Designing a minibinder against a Planctomycetota FHA domain-containing protein

The target is an FHA domain-containing protein from a Planctomycetota bacterium.

Target sequence: MHLQFASASGKFALISEGCRPAGVHRVPEGAVLVGVEGFIRGEEYPLWRGATVVIGRSRSCDISLRRCRSWLALDPAKRDEEKDFKTVSRKHVRLSYIGEDSIEIEDLSSNGTFLDGHRVTRAVIHNLRERSHELVLGSREKLRLEWRASG

Starting binder sequence: MSADEFLRRFQQIYLFARQLFRMMLKEGGSVDPEEFYEKMREFSSDLSLDDQIRLFELIYEELREEGEYEQAEYVMLVLEALRREREAQQ

Modelled complex:
Amino acid sequence: MHLQFASASGKFALISEGCRPAGVHRVPEGAVLVGVEGFIRGEEYPLWRGATVVIGRSRSCDISLRRCRSWLALDPAKRDEEKDFKTVSRKHVRLSYIGEDSIEIEDLSSNGTFLDGHRVTRAVIHNLRERSHELVLGSREKLRLEWRASG
Amino acid sequence: MSADEFLRRFQQIYLFARQLFRMMLKEGGSVDPEEFYEKMREFSSDLSLDDQIRLFELIYEELREEGEYEQAEYVMLVLEALRREREAQQ
């Protein structure tokens, strides 16, 4: 089954694939955020063209460290001791998927957003199809922004 | 489904629901409940009916907790339809 998202007026098609189990979920080709280090490690967030997502430690964010499996697995009594968690702002960074393949990054944080090792206030990635990029939020939380081709 | 896999799917479907709702509002000026339902069901179709119901219950609760009341009502429509489907399978 292919699920394709382009716009509210776009086409959604349920494609029955005879050799695949019913209910197999597939992400459309495009930008994907992959958690590499920190509480976000192991998480995967497909992005859809035209979307704007806010990432941070507040549950009000579209992507929140408080919903990450490694954070939820912590003993609640130990959560107050997590200093690296607190280096991430409640609303830390906004990503906007522009056009077909560009990602705009806007820093909203106190402790900084780092793109490929450089602190940024605002940046636009135009070459995601050619190479992945690393995004660090605060002291430890690292994401890889990559282009995932259609399978 | 394992608890780990359930939490993973929750995060992905929650993100999808928020993005879908906002994109539909931005492009169409309003959200067609039937179109929202169909797309949410399609994106979660890999799950059993019982798991879909559990998942949409959690998504509804999270949206309410975070103050997304209008969107939560659209998710409630999905949930109600799933519950009716389960009852019909009795």

All structures and binding changes here are computed predictions, and none has been observed experimentally.

Evaluate p.Tyr14Asp: better binder, worse binder, or equivalent? Prediction: a far worse binder. Tyr14, in the binder's first helix, rests against target Arg67. With aspartate there, no reliable bound arrangement emerges. Arginine's flat, charged tip can lie against an aromatic ring, and a short carboxylate probably cannot replace that surface. The starting design remains the current lead.

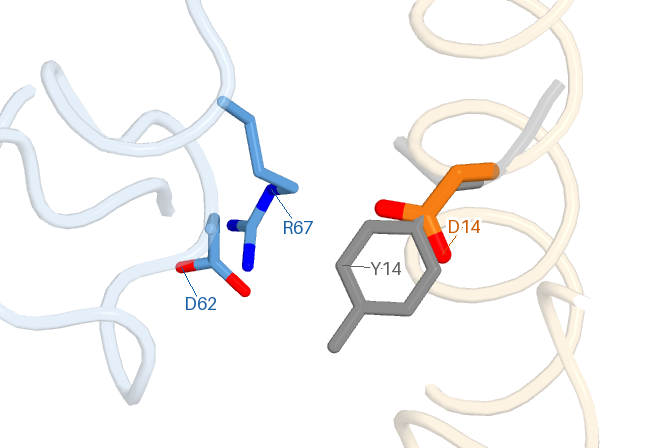
The p.Tyr14Asp variant laid onto the earlier pose, with the old side chain gray, the new one orange, and target Asp62 and Arg67 blue. Throughout, dashed lines are the polar contacts of just the one model drawn; the text goes by what most predictions agree on, which may be fewer bonds.

Hypothetically, would p.Arg64Met make this binder worse at binding the target or better? Prediction: neither better nor worse. The binder settles a little differently, but neither residue at this third-helix position keeps in contact with the target, which may be why the charge is dispensable. The mutation is not kept.

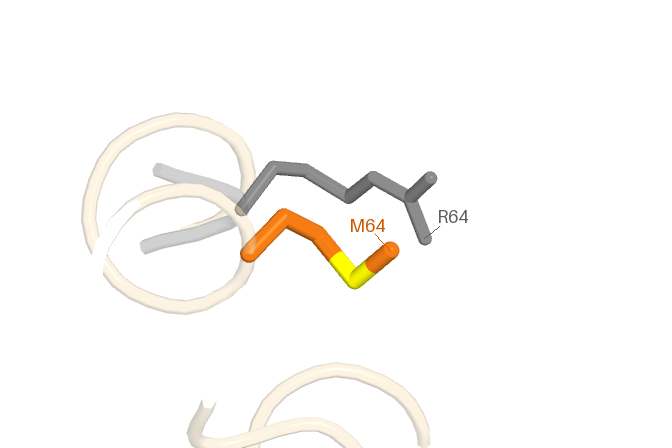
The p.Arg64Met site, with no target residue near enough to draw.

Is p.Arg9Lys an improvement on the current lead? Prediction: no, roughly equal. This first-helix swap preserves the positive charge, and neither side chain engages the target. Binder Met23 gains contact with target Gly50 and Ala51, to no clear benefit, so the current lead stands.

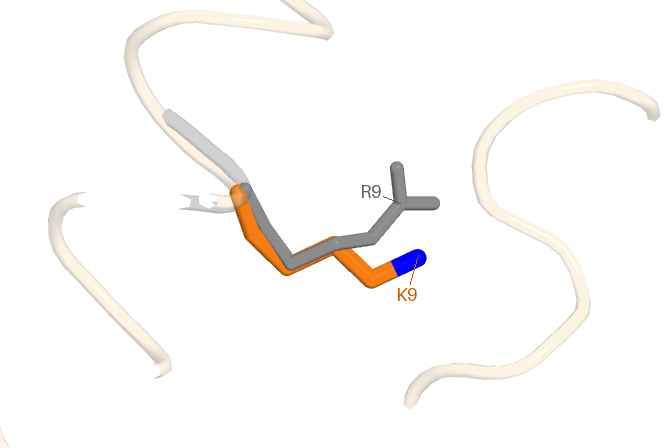
The p.Arg9Lys site, old binder laid onto the new pose, with no target residue in range.

Can you assess whether p.Arg9Ser turns this into a better or a worse binder? Prediction: neither; it stays comparable. Serine grazes target Gly23, Val24 and His25 as the binder repositions. Binder Gln19 gains hydrogen bonds to the target backbone, while binder Leu7 and Arg8 lose packing against target Leu72 and Arg69, respectively. These changes may cancel out, and Arg9 stays.

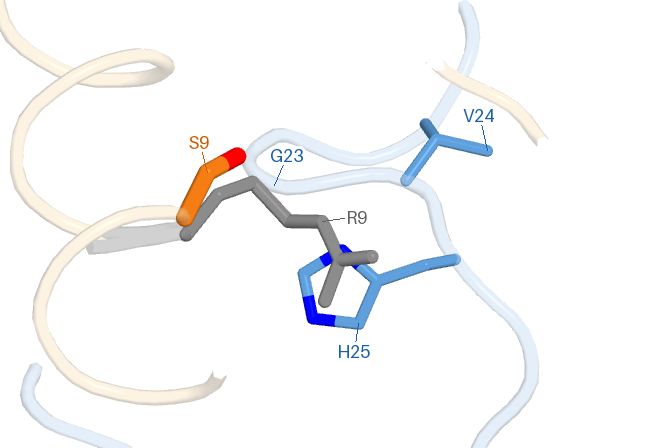
The p.Arg9Ser site beside target Gly23, Val24 and His25, old binder laid onto the new pose.

Tighter or looser binding after p.Phe43Trp? Prediction: neither, really. Both rings, projecting from the binder's second helix, lean on target Trp48. The binder moves somewhat and its Leu15 also reaches Trp48, but phenylalanine appears to supply enough aromatic surface already, and it is retained.

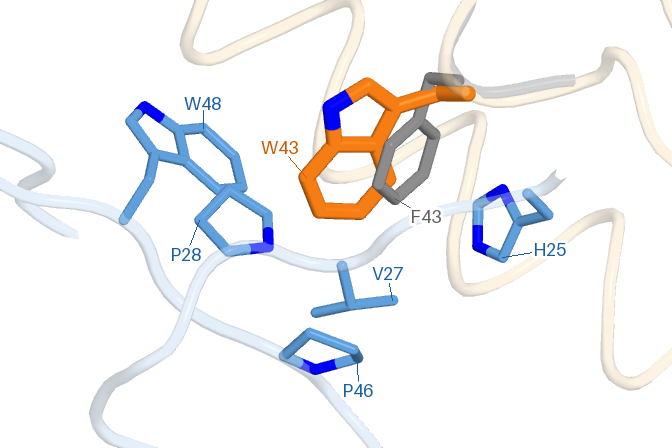
The p.Phe43Trp site near target His25, Pro46 and Trp48, old binder laid onto the new pose.

Evaluate p.Arg18Lys: better binder, worse binder, or equivalent? Prediction: a worse binder. Arg18, in the first helix, both lies against target Asp62 and forms a salt bridge with it. Lysine keeps the bridge but loses the close fit, and the binder's placement changes. Charge alone seems insufficient without arginine's broad guanidinium group, so Arg18 stays.

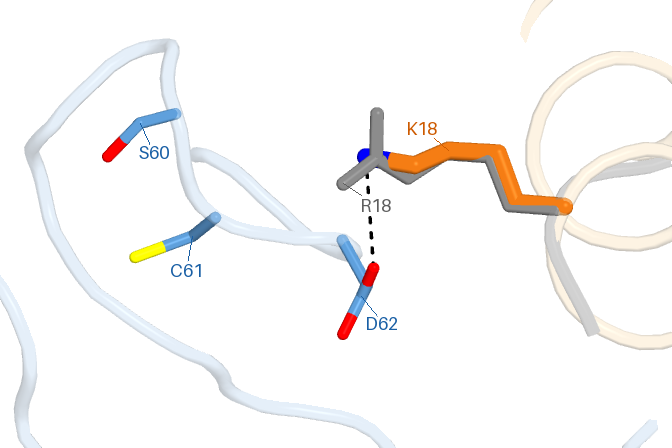
The p.Arg18Lys site by target Ser60, Cys61 and Asp62, old binder laid onto the new pose.

Hypothetically, would p.Glu34Arg together with p.Ser45Gly make binding worse or better? Prediction: better. Both positions are in the second helix, and neither original residue holds on to the target. Arg34 now brushes target Ile15, while Gly45 stays out of contact. The binder resettles, with its Gln19 hydrogen bonding to the backbone of target Pro46 and Trp48, and its Arg41 meeting target Arg20. That adjustment may explain the gain, but neither mutation can be credited separately. This variant becomes the current lead.

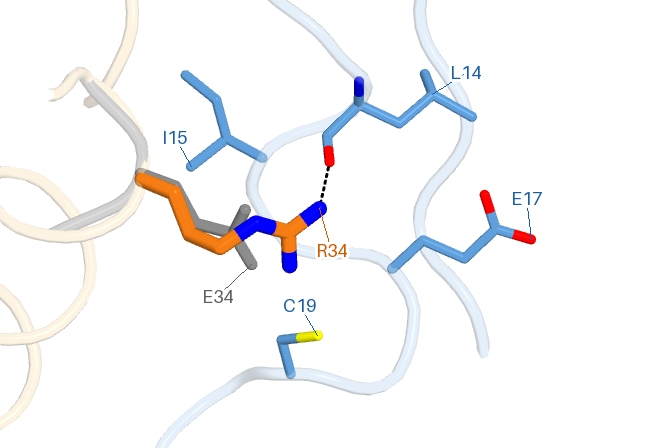
The p.Glu34Arg site near target Leu14, Ile15 and Glu17, old binder laid onto the new pose.

Is p.Arg18Ile an improvement on the current lead? Prediction: no, a large step backward. In the current lead, Arg18 adds a hydrogen bond to the target's Ser60 backbone to its hold on Asp62. Isoleucine, short and nonpolar, can form neither that bond nor the salt bridge, and only skims Asp62. Contacts around target Phe12 also rearrange. Together with the lysine result, this suggests that both arginine's charge and its shape matter. The mutation is dropped.

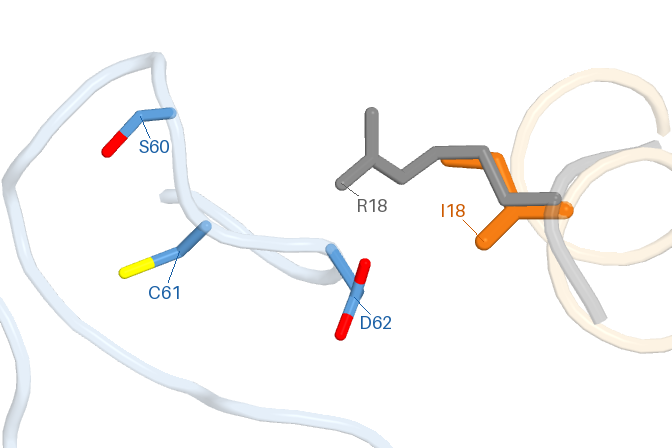
The p.Arg18Ile site facing target Ser60, Cys61 and Asp62.

Can you assess whether p.Arg8Phe turns this into a better or a worse binder? Prediction: a better binder. Arg8, in the first helix, presses a positive charge close to target Arg69. Phenylalanine keeps the contact without the like charge and also spreads across target Glu43 and Glu44. Binder Gln11 now nestles against target Tyr45, although binder Gln19 gives up its backbone hydrogen bonds. Less repulsion and broader packing plausibly account for the gain, and Phe8 joins the current lead.

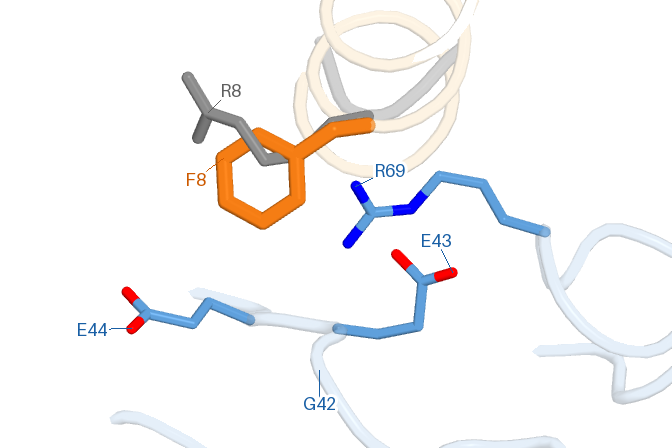
The p.Arg8Phe site among target Gly42, Glu43, Glu44 and Arg69.

Tighter or looser binding after p.Leu7Ala with p.Glu62Lys? Prediction: much looser. Leu7, in the first helix, fits against target Arg69 and Leu72. Binder Glu62, in the third, forms salt bridges with target Arg59 and Arg67. Both replacements lose these contacts, and the binder adopts a different placement. Lost hydrophobic contact, a positive charge introduced near arginines, or both could be responsible. Neither mutation is kept.

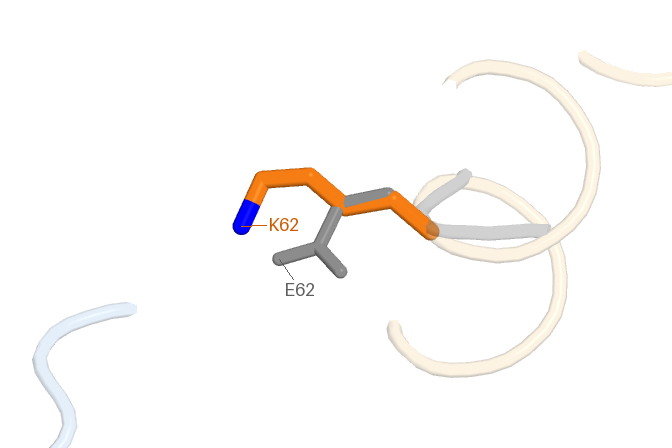
The p.Glu62Lys site, old binder laid onto the new pose, with no target residue close enough to show.

Evaluate p.Met23Ser: better binder, worse binder, or equivalent? Prediction: equivalent. Met23, in the first helix, makes only glancing contact with target Arg49, and the smaller serine falls out of reach. There seems to be little to lose here, and the current lead is unchanged.

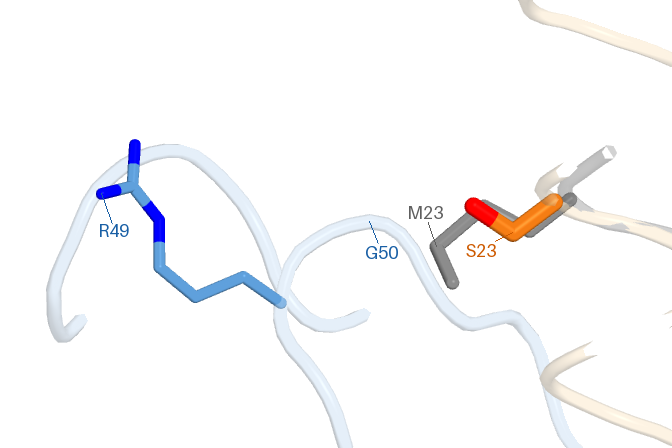
The p.Met23Ser site near target Arg49 and Gly50.

Hypothetically, would p.Leu7Phe make binding worse or better? Prediction: worse. Phenylalanine still meets target Arg69 but loses leucine's contact with target Leu72. Elsewhere, binder Tyr37 reaches target Ser16, while binder Leu77 leaves target Ala8. Leucine's branched shape may span this spot better than a flat ring or, judging less securely from the double mutation, a small alanine. Leu7 stays.

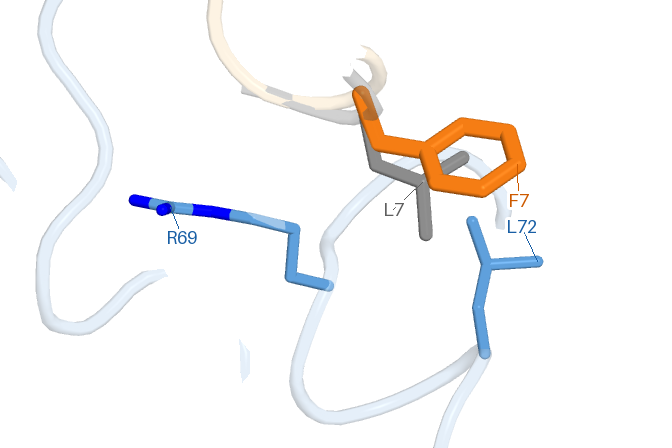
The p.Leu7Phe site beside target Arg69 and Leu72.

Is p.Met23Leu with p.Glu73Asp an improvement on the current lead? Prediction: no, roughly equal. Leu23 trades methionine's light touch on target Arg49 for packing against Gly50 and Ala51. Position 73, in the fourth helix, stays clear of the target with either acid. Binder Gln19 regains its backbone hydrogen bonds, while binder Arg41 and Leu77 lose contacts. The exchange brings no evident advantage, and the pair is set aside.

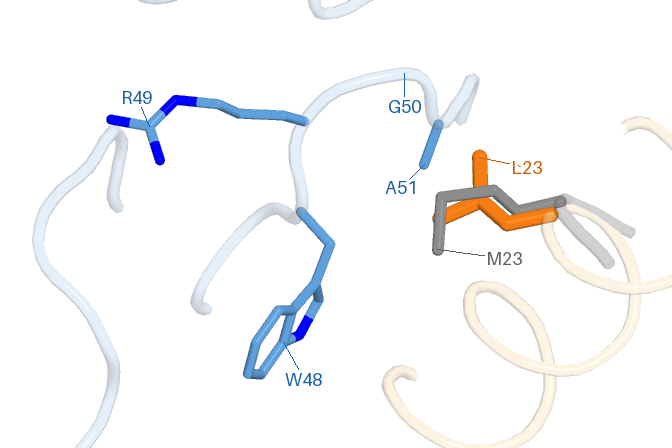
The p.Met23Leu site alongside target Trp48, Arg49, Gly50 and Ala51.

Can you assess whether p.Gln19Met with p.Phe21Tyr makes a better or a worse binder? Prediction: a better binder. In the first helix, Gln19 touches target Ala51 and Val53. Methionine keeps these contacts and extends to Leu47 and Trp48, a hydrophobic patch well suited to a flexible, nonpolar side chain. Binder Met23 also settles against target Gly50 and Ala51. Neither residue at binder position 21 engages the target, so Met19 is the likelier contributor, though it is not tested alone. Both mutations enter the current lead.

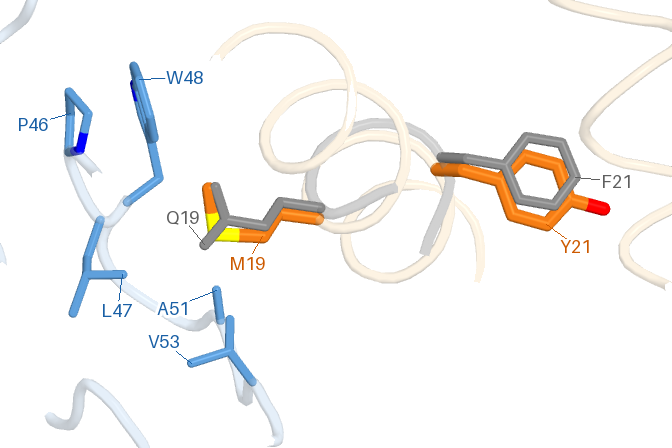
The p.Gln19Met and p.Phe21Tyr variant, with target Pro46, Leu47, Trp48, Ala51 and Val53.

Tighter or looser binding after p.Glu62Ser? Prediction: neither, really. Serine abandons the salt bridges to target Arg59 and Arg67, and the binder adjusts its position. The contacts do not explain why this costs so little. The result suggests that losing these bridges is not enough to explain the earlier setback with p.Leu7Ala and p.Glu62Lys. The current lead keeps Glu62.

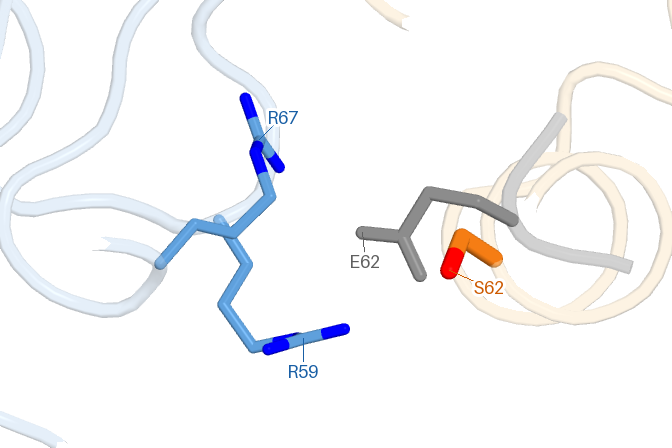
The p.Glu62Ser site opposite target Arg59 and Arg67.

The best design overall comes from round 14 and carries p.Arg8Phe, p.Gln19Met, p.Phe21Tyr, p.Glu34Arg and p.Ser45Gly. It is predicted to bind far better than the starting design, with a confidently modelled interface.

Final binder sequence: MSADEFLFRFQQIYLFARMLYRMMLKEGGSVDPREFYEKMREFSGDLSLDDQIRLFELIYEELREEGEYEQAEYVMLVLEALRREREAQQ

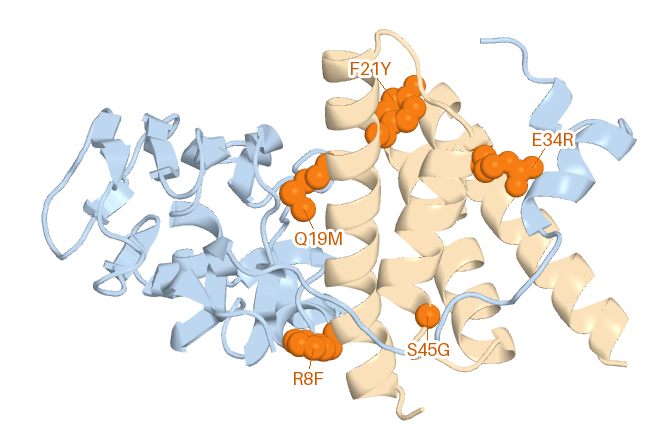
The final complex, with the target pale blue, the binder pale orange, and side chains that differ from the start as orange spheres.

What does this target want from a binder? The predictions favor an interface carried mainly by the first helix. They favor leucine at binder position 7 against target Arg69 and Leu72, phenylalanine at 8 across Glu43, Glu44 and Arg69, tyrosine at 14 against Arg67, and arginine at 18 to grip Asp62 and the Ser60 backbone. Methionine at 19 appears to suit the patch around target Trp48 and Val53, although its support, like that for binder Arg34 and Gly45, comes from paired mutations. Binder Gln11, Leu15, Phe16, Arg22 and Glu66 also contribute contacts, but their requirements are untested.

Binder positions 9, 23, 43 and 64 tolerate the replacements tried, and 62 tolerates serine. The predictions argue against arginine at 8 beside target Arg69, aspartate at 14, lysine or isoleucine at 18, phenylalanine at 7, and alanine at 7 combined with lysine at 62.